Substitutions in a nanobody against a Blastopirellula DUF4347 protein

The target is a DUF4347 domain-containing protein from Blastopirellula, and the sequence used here may be a single domain of it. The site spans a helical face and the neighboring strands and loops, where hydrophobic patches lie among acidic side chains.

Target sequence: MSYGQMILLTAADPWDLERLEAHLCADCEAEPEIGMLISSSPEGARFLELQWEDWAIAVVYESGDIVRQESAEIAQSFAEFREDQERIANCSQRIIVMASDDPEMEHFHDFALLIESLEKLPGAVLFDPENETFS

The binder is a nanobody (VHH) of 121 residues, starting from: QVQLQESGGGLVQAGGSLRLSCAASRSNVIYRSMNWYRQPPGMQRELVATITLAGGTDYADSVKGRFTISRDRARNTVYLQMNSLKPEDTGVYYCNAEAYTFETARLADYWGQGTQVTVSS

Computed backbone of the complex, before any changes:
Amino acid sequence: MSYGQMILLTAADPWDLERLEAHLCADCEAEPEIGMLISSSPEGARFLELQWEDWAIAVVYESGDIVRQESAEIAQSFAEFREDQERIANCSQRIIVMASDDPEMEHFHDFALLIESLEKLPGAVLFDPENETFS
Amino acid sequence: QVQLQESGGGLVQAGGSLRLSCAASRSNVIYRSMNWYRQPPGMQRELVATITLAGGTDYADSVKGRFTISRDRARNTVYLQMNSLKPEDTGVYYCNAEAYTFETARLADYWGQGTQVTVSS
């Protein structure tokens, strides 16, 4: 598993960063050493940041027509044998997870726990865009 | 940061062909699209071709049927095959990626340095 991950949210209920933060706090599986907070870039883009002393994860939520178009392409190209292909194709919201550099893989377990917690979201479908695989 | 390295530009006679390459040099990047832009002399940069995450392609009307974008995921490289070149195809060709990284925590554009294509009549 690479440290980059896309989570397609195929359920209709809308999500947002505040709701994601609440889920991660309640689930308590991913426990960053420093903490978790919603941050903004200078351009105003919002994201959820999980911080360890020497490592961090950025969690981005996206929705809308561009997400749906890309979900349709992903489903057509990579979900041929999945029972949920049509639900994936119509997905209009997703989470993008990115981590800072960790060349010695000291935080792989922490990353895996975060992904497991996000996998519990209703209708979550994990897609690795680098390897073009679902898990 | 994502680094993009173009190659394959040069001088070619009208009617000729060139193949441009764009090598991306970073892991832990989620690429949403890879694109070719060009900037003709004295004009604004324009989108020429795009390839999406799932492999969909699109082209500017002026190059349809003559140019083909493709991707080799194993080499992390995108190509632009340019056939039946015309003098109006002259310009600097830029590779662009729309991608997410930890440093930006959002979709951002990354650009190569550009490669010159000159088509003589």
């Amino acid at each position: 598993m690479s440290y980059g991950q896309m989570i397609l949210l195929t359920a209709a209920d809308p999500w947002d960063l505040e709701r994601l933060e609440a889920h991660l706090c309640a689930d308590c599986e991913a426990e960053p050493e420093i903490g978790m907070l919603i941050s903004s870039s200078p351009e105003g883009a919002r994201f959820l940041e999980l911080q360890w002393e020497d490592w961090a994860i950025a969690v981005v939520y996206e929705s809308g027509d561009i997400v749906r178009q890309e979900s349709a392409e992903i489903a057509q190209s990579f979900a041929e044998f999945r029972e949920d292909q049509e639900r994936i194709a119509n997905c209009s919201q997703r989470i993008i997870v990115m981590a800072s550099d960790d060349p010695e893989m000291e935080h792989f377990h922490d990353f895996a726990l975060l992904i497991e917690s996000l996998e519990k979201l209703p209708g979550a479908v994990l897609f690795d865009p680098e390897n073009e695989t679902f898990s | 940061q994502v680094q993009l390295q173009e190659s394959g530009g040069g001088l070619v006679q009208a009617g000729g062909s060139l193949r441009l390459s764009c090598a991306a040099s970073r892991s832990n990047v989620i690429y949403r699209s890879m694109n070719w832009y060009r900037q003709p002399p004295g004009m604004q940069r324009e989108l020429v071709a795009t390839i999406t995450l799932a492999g969909g392609t699109d082209y500017a009307d002026s190059v349809k049927g003559r140019f083909t974008i493709s991707r080799d995921r194993a080499r992390n490289t995108v190509y632009l095959q340019m056939n039946s070149l015309k003098p109006e195809d002259t310009g600097v060709y830029y590779c662009n990626a729309e991608a997410y990284t930890f440093e930006t925590a959002r979709l951002a554009d990354y650009w190569g340095q550009g490669t010159q294509v000159t088509v003589s009549s």

Numbering runs sequentially along each chain and follows no antibody scheme. All structures and outcomes described here are predictions from a structural model, unverified by measurement. Each step is made on the parent sequence, meaning the best design so far, and is compared with it.

In the starting complex, CDR3 lies over the target's strands. Binder F102 rests against target A56, I57, A58, M98, A99 and S100, and binder Y100 hydrogen bonds to target E62 and R94. In CDR2, L53 and A54 meet the target helix around I74. Binder R26 and R32 in CDR1 and R73 in the framework form salt bridges with target D101, E70 and E132, respectively.

Step 1. Taken together, N28->F in CDR1 and F102->L in CDR3 appear to strongly disfavor binding in the model. In the parent sequence, N28 only grazes target Y3 and D101, while F102 covers the target patch formed by A56 to A58 and M98 to S100. The variant cannot be placed reliably on the target, so its contacts are unknown. Leucine is hydrophobic but lacks a broad, flat ring, which may matter here, although this pair cannot separate the two substitutions. Neither is kept.

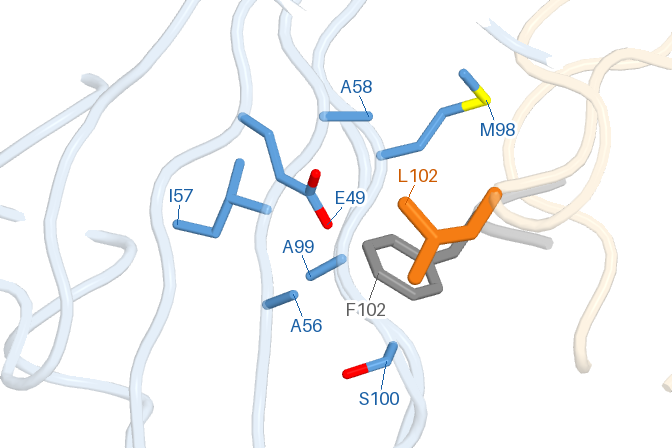
Binder F102->L beside target E49, A56 to A58 and M98 to S100, with the old side chain in gray, the new one in orange and target residues in blue. Dashes in these pictures mark polar contacts in a single prediction; a bond that most other predictions lack is treated as absent in the text.

Step 2. Status of A105->G in CDR3: predicted affinity diminished versus the parent sequence. The alanine methyl sits against target F47, whereas glycine only skims A45, F47, V60 and M98. Losing this small hydrophobic contact probably accounts for the decline, and a more flexible loop may add to it. A105 stays.

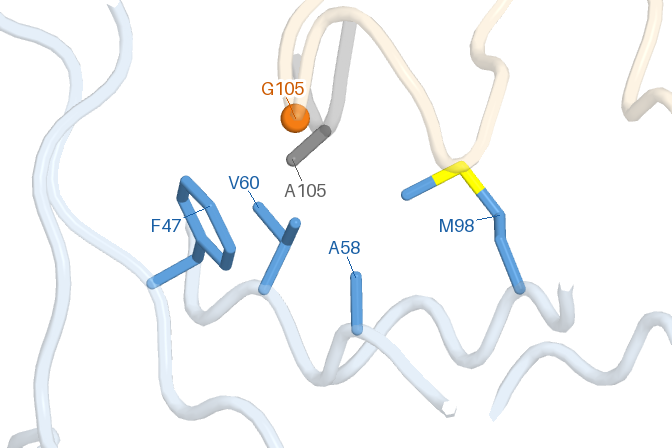
Binder A105->G near target F47, A58, V60 and M98.

Step 3. The F102->L variant is predicted to leave this binder far less able to bind the target. The ring's packing across the target strands gives way to a complex with no dependable arrangement. This substitution alone is therefore enough to produce a loss like that in step 1, and the effect of N28->F remains unknown. A patch rich in small residues plausibly suits a flat aromatic face better than a branched side chain. The parent sequence is unchanged.

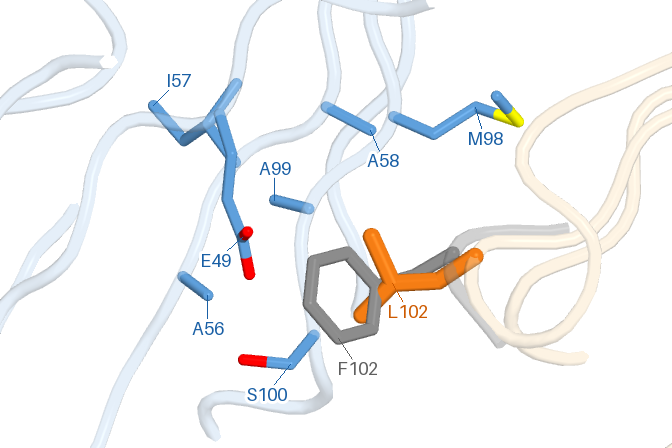
Binder F102->L as a single substitution, with target E49, A56 to A58 and M98 to S100.

Step 4. As a pair, R32->P in CDR1 and A54->G in CDR2 appear to weigh heavily against predicted binding. R32 lies against target E70 and pairs with its charge, despite the nearby positive R94 of the target. A54 touches target E73 and I74 and makes a backbone hydrogen bond to S77. The model finds no convincing placement for the variant. Proline removes the charge and restricts the backbone, while glycine removes a packing methyl, and either could be responsible. Both are dropped.

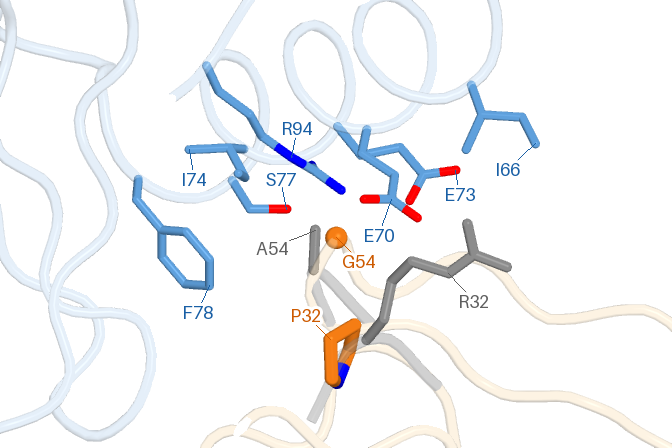
Binder R32->P and A54->G overlaid on the parent pose, with target I66, E70, E73, I74, S77, F78 and R94.

Step 5. Status of R32->P with F102->V: computed affinity sharply diminished versus the parent sequence. These remove both the partner of target E70 and the ring over the strands, and the binding mode becomes uncertain. Valine is smaller than leucine, so step 3 suggests that it covers the patch poorly, but the proline may contribute too. The pair is discarded.

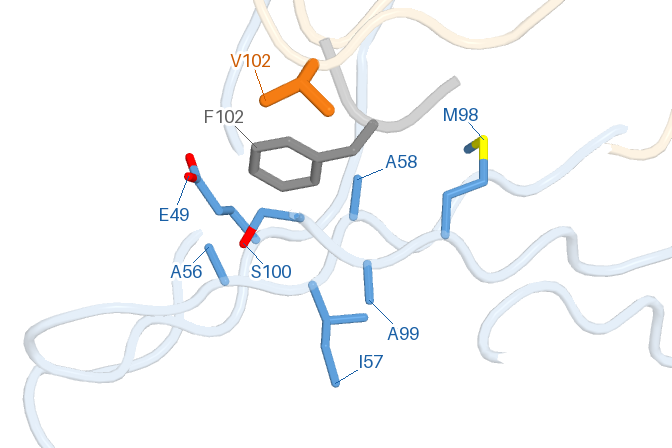
Binder F102->V overlaid on the parent pose, with target E49, A56 to A58 and M98 to S100.

Step 6. The G56->R variant, in CDR2, is expected to leave this binder better able to bind the target. Glycine has no lasting contact here, while arginine lies along target E73 on the helix and forms a salt bridge with it. Binder T52 loses its hydrogen bond to the same glutamate, so a charged partner with added packing seems to be worth more than the neutral one. R56 enters the parent sequence.

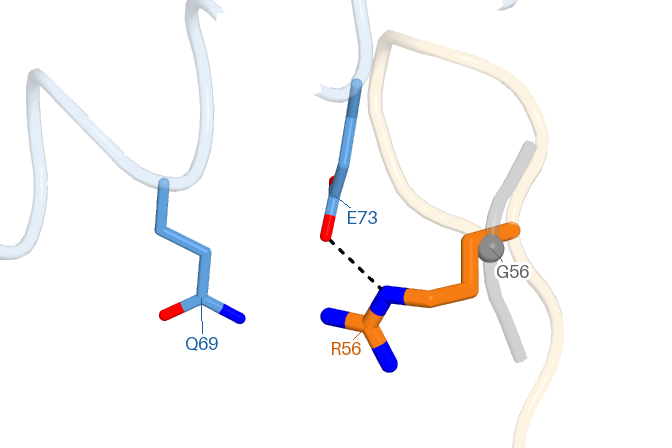
Binder G56->R with target Q69 and E73.

Step 7. Taken together, N28->E and F102->E appear to greatly disfavor modelled binding. In the current parent sequence, N28 hydrogen bonds to the backbone of target Y3 and F102 still covers its patch. No trustworthy complex emerges for the variant. A carboxylate is costly to bury on a largely nonpolar surface, and extra negative charge may be repelled by this acidic target, though the share of each substitution is unresolved. Neither is carried forward.

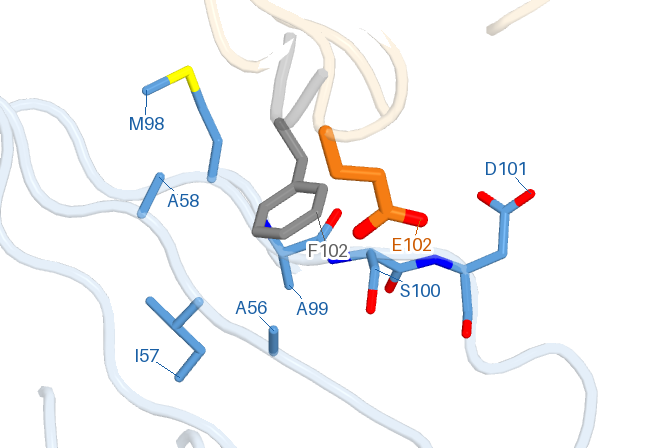
Binder F102->E overlaid on the parent pose, with target A56 to A58 and M98 to D101.

Step 8. Status of A54->V: predicted affinity diminished versus the parent sequence. Valine still meets target E73 and I74 and extends to S77 and F78, but the backbone hydrogen bond to S77 disappears, and binder L53 loses contact with target F127. The branched side chain may push CDR2 out of its close fit, so that touching more residues brings no benefit. A54 stays.

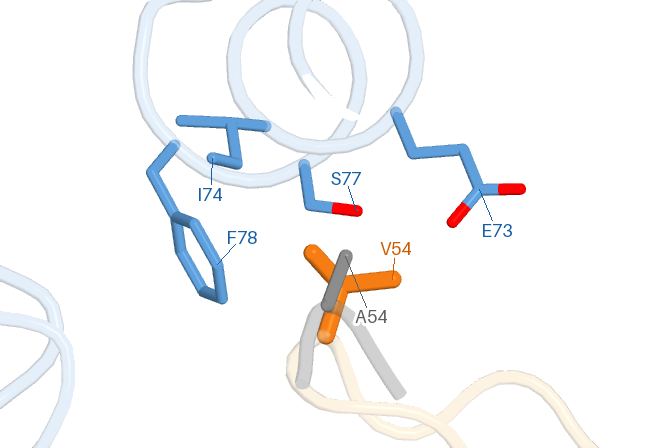
Binder A54->V against target E73, I74, S77 and F78.

Step 9. The A54->K variant is predicted to leave this binder much less able to bind the target. Alanine fits closely against the target helix at E73, I74 and S77, whereas the lysine variant has no well-defined position. A positive charge near E73 helped at binder position 56, but position 54 apparently lacks room for a long side chain, in line with the valine result. The parent sequence stands.

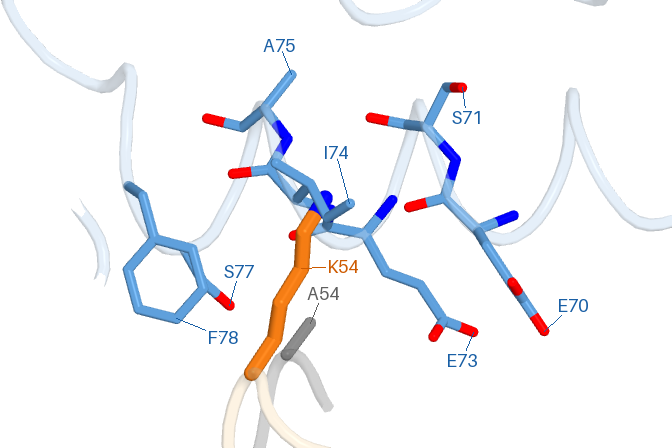
Binder A54->K overlaid on the parent pose, with target helix residues including E70, E73, I74, S77 and F78.

Step 10. In combination, R32->P and the CDR3 substitution T101->V appear to strongly disfavor binding in the model. R32 holds the salt bridge to target E70, while T101 merely brushes target M98. The variant again cannot be positioned with confidence. Every variant containing P32 has fared badly, which makes the proline the likelier cause, but none tests it alone. Both substitutions are set aside.

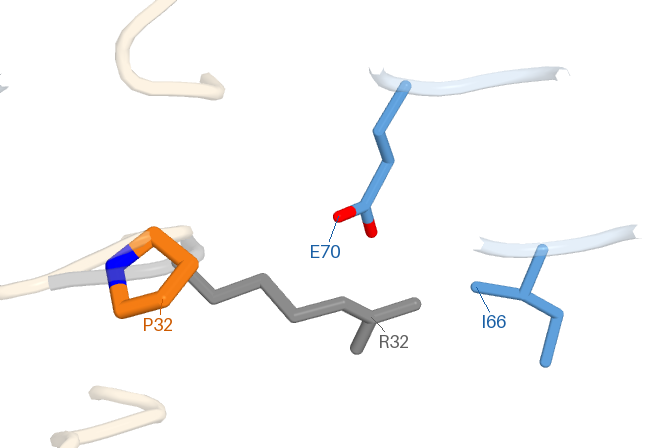
Binder R32->P overlaid on the parent pose, with target I66 and E70.

Step 11. Status of L53->F in CDR2 with F102->Y: computed affinity diminished versus the parent sequence. L53 contacts target I74, F127 and P129. Phenylalanine keeps I74 and F127 but loses P129, and binder A54 no longer packs against I74. Y102 preserves the ring's packing and adds a hydrogen bond to target E49. The contacts point to the extra bulk at position 53 as the problem, though this is an inference. The pair is not kept.

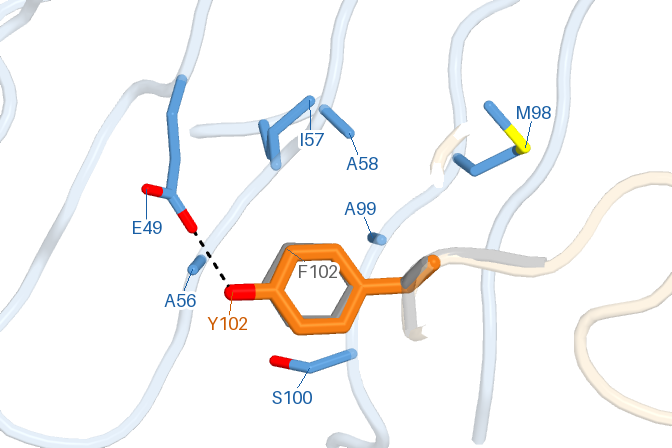
Binder F102->Y with target E49, A56 to A58 and M98 to S100.

Step 12. The I30->L variant, in CDR1, is expected to leave this binder less able to bind the target. Isoleucine rests on target G4 and P129, and leucine exchanges G4 for I96. Elsewhere, binder L53 loses target F127 and binder F102 loses target M98. The two side chains are isomers, so the difference in branching seems to shift how the other loops sit. I30 stays.

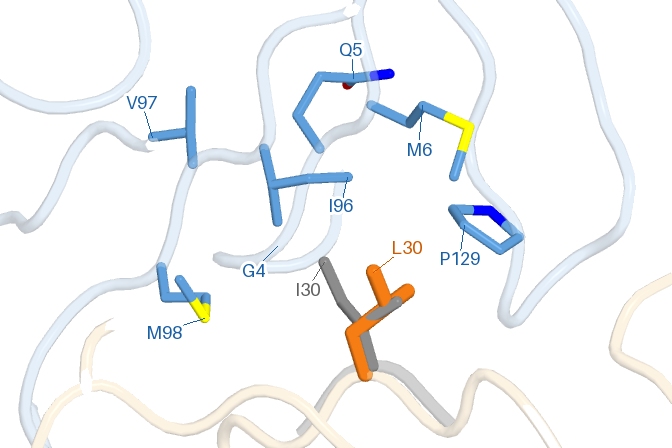
Binder I30->L with target G4 to M6, I96 to M98 and P129.

Step 13. Taken together, F102->Y and R106->G, both in CDR3, appear to favor predicted binding. Y102 covers the same patch as phenylalanine and also lies against target E49, to which it hydrogen bonds. R106 had packed against target E43 and A45, with a salt bridge to E43, while glycine makes only a glancing contact with target M98. The tyrosine may outweigh that loss, or glycine may let the loop settle more easily. Neither is tested alone, and both enter the parent sequence.

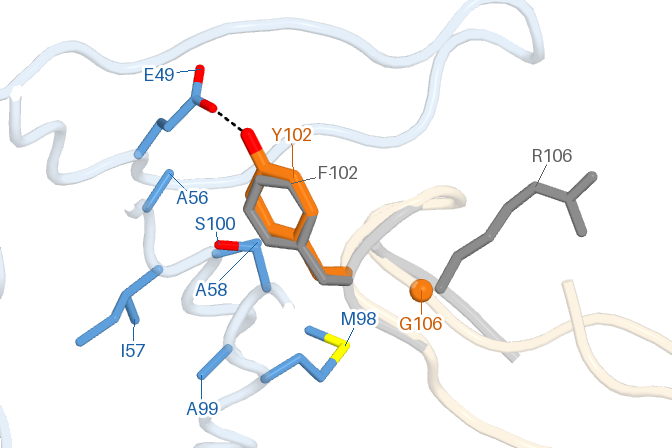
Binder F102->Y and R106->G, with target E49, A56 to A58 and M98 to S100.

Step 14. Status of G55->R in CDR2: predicted affinity improved over the parent sequence. Glycine makes no persistent contact, whereas arginine lies against target F78 and forms a salt bridge with E132. Its long chain and charged tip seem well suited to an aromatic ring beside an acid. Binder L53 loses target F127 here too, so that loss alone is unlikely to explain steps 8 and 12. R55 is carried forward.

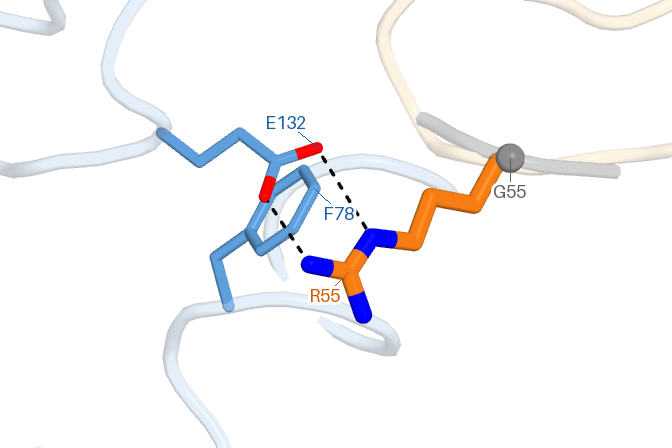
Binder G55->R with target F78 and E132.

Step 15. The Y102->H variant is predicted to leave this binder about as able to bind the target as before. Histidine keeps the packing across target A56 to A58 and M98 to S100 but lacks the hydrogen bond to E49. This suggests that a flat ring matters more than that bond, and it cautions against crediting the hydroxyl for step 13. With no clear gain, Y102 stays.

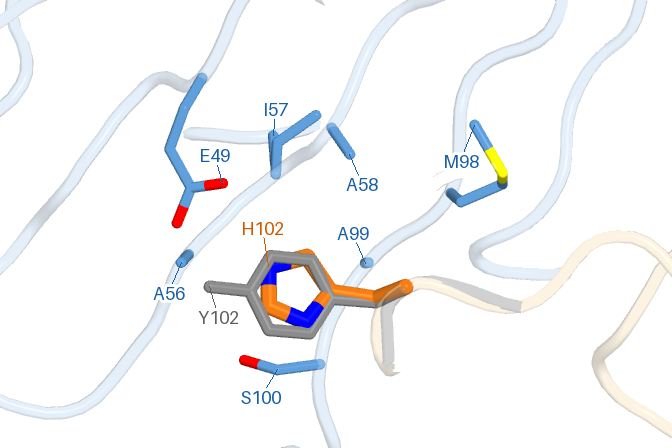
Binder Y102->H with target E49, A56 to A58 and M98 to S100.

The best design overall carries G55->R, G56->R, F102->Y and R106->G. It is predicted to be a far better binder than the starting nanobody, and its interface is modelled with confidence.

Final sequence: QVQLQESGGGLVQAGGSLRLSCAASRSNVIYRSMNWYRQPPGMQRELVATITLARRTDYADSVKGRFTISRDRARNTVYLQMNSLKPEDTGVYYCNAEAYTYETAGLADYWGQGTQVTVSS

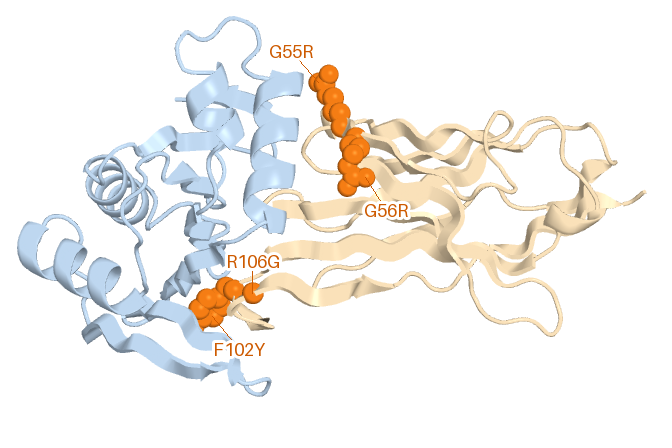
The whole final complex, with the target in pale blue, the binder in pale orange and the side chains that differ from the start as orange spheres.

Over the target's strands, the predictions favor an aromatic ring at binder position 102. Phenylalanine, tyrosine and histidine are all accommodated, while leucine causes a large loss, as do the pairs containing valine or glutamate. Binder Y100 holds its hydrogen bonds to target E62 and R94, and A105 is preferred to glycine against target F47. The salt bridge from binder R106 can be given up, at least alongside Y102.

Around the acidic residues, the predictions favor arginine where it has room to reach. Binder R55 and R56, pairing with target E132 and E73, each bring a gain. In the final complex, binder R26, R32, R71 and R73 also pair with target D101, E70, E130 and E132, respectively.

In the close-packed positions, the predictions favor the existing shapes: isoleucine at binder position 30, a small alanine at 54 with its backbone bond to target S77, and probably leucine at 53. They argue against larger side chains at 54, against losing the ring at 102 and, on the evidence of paired substitutions only, against proline at 32.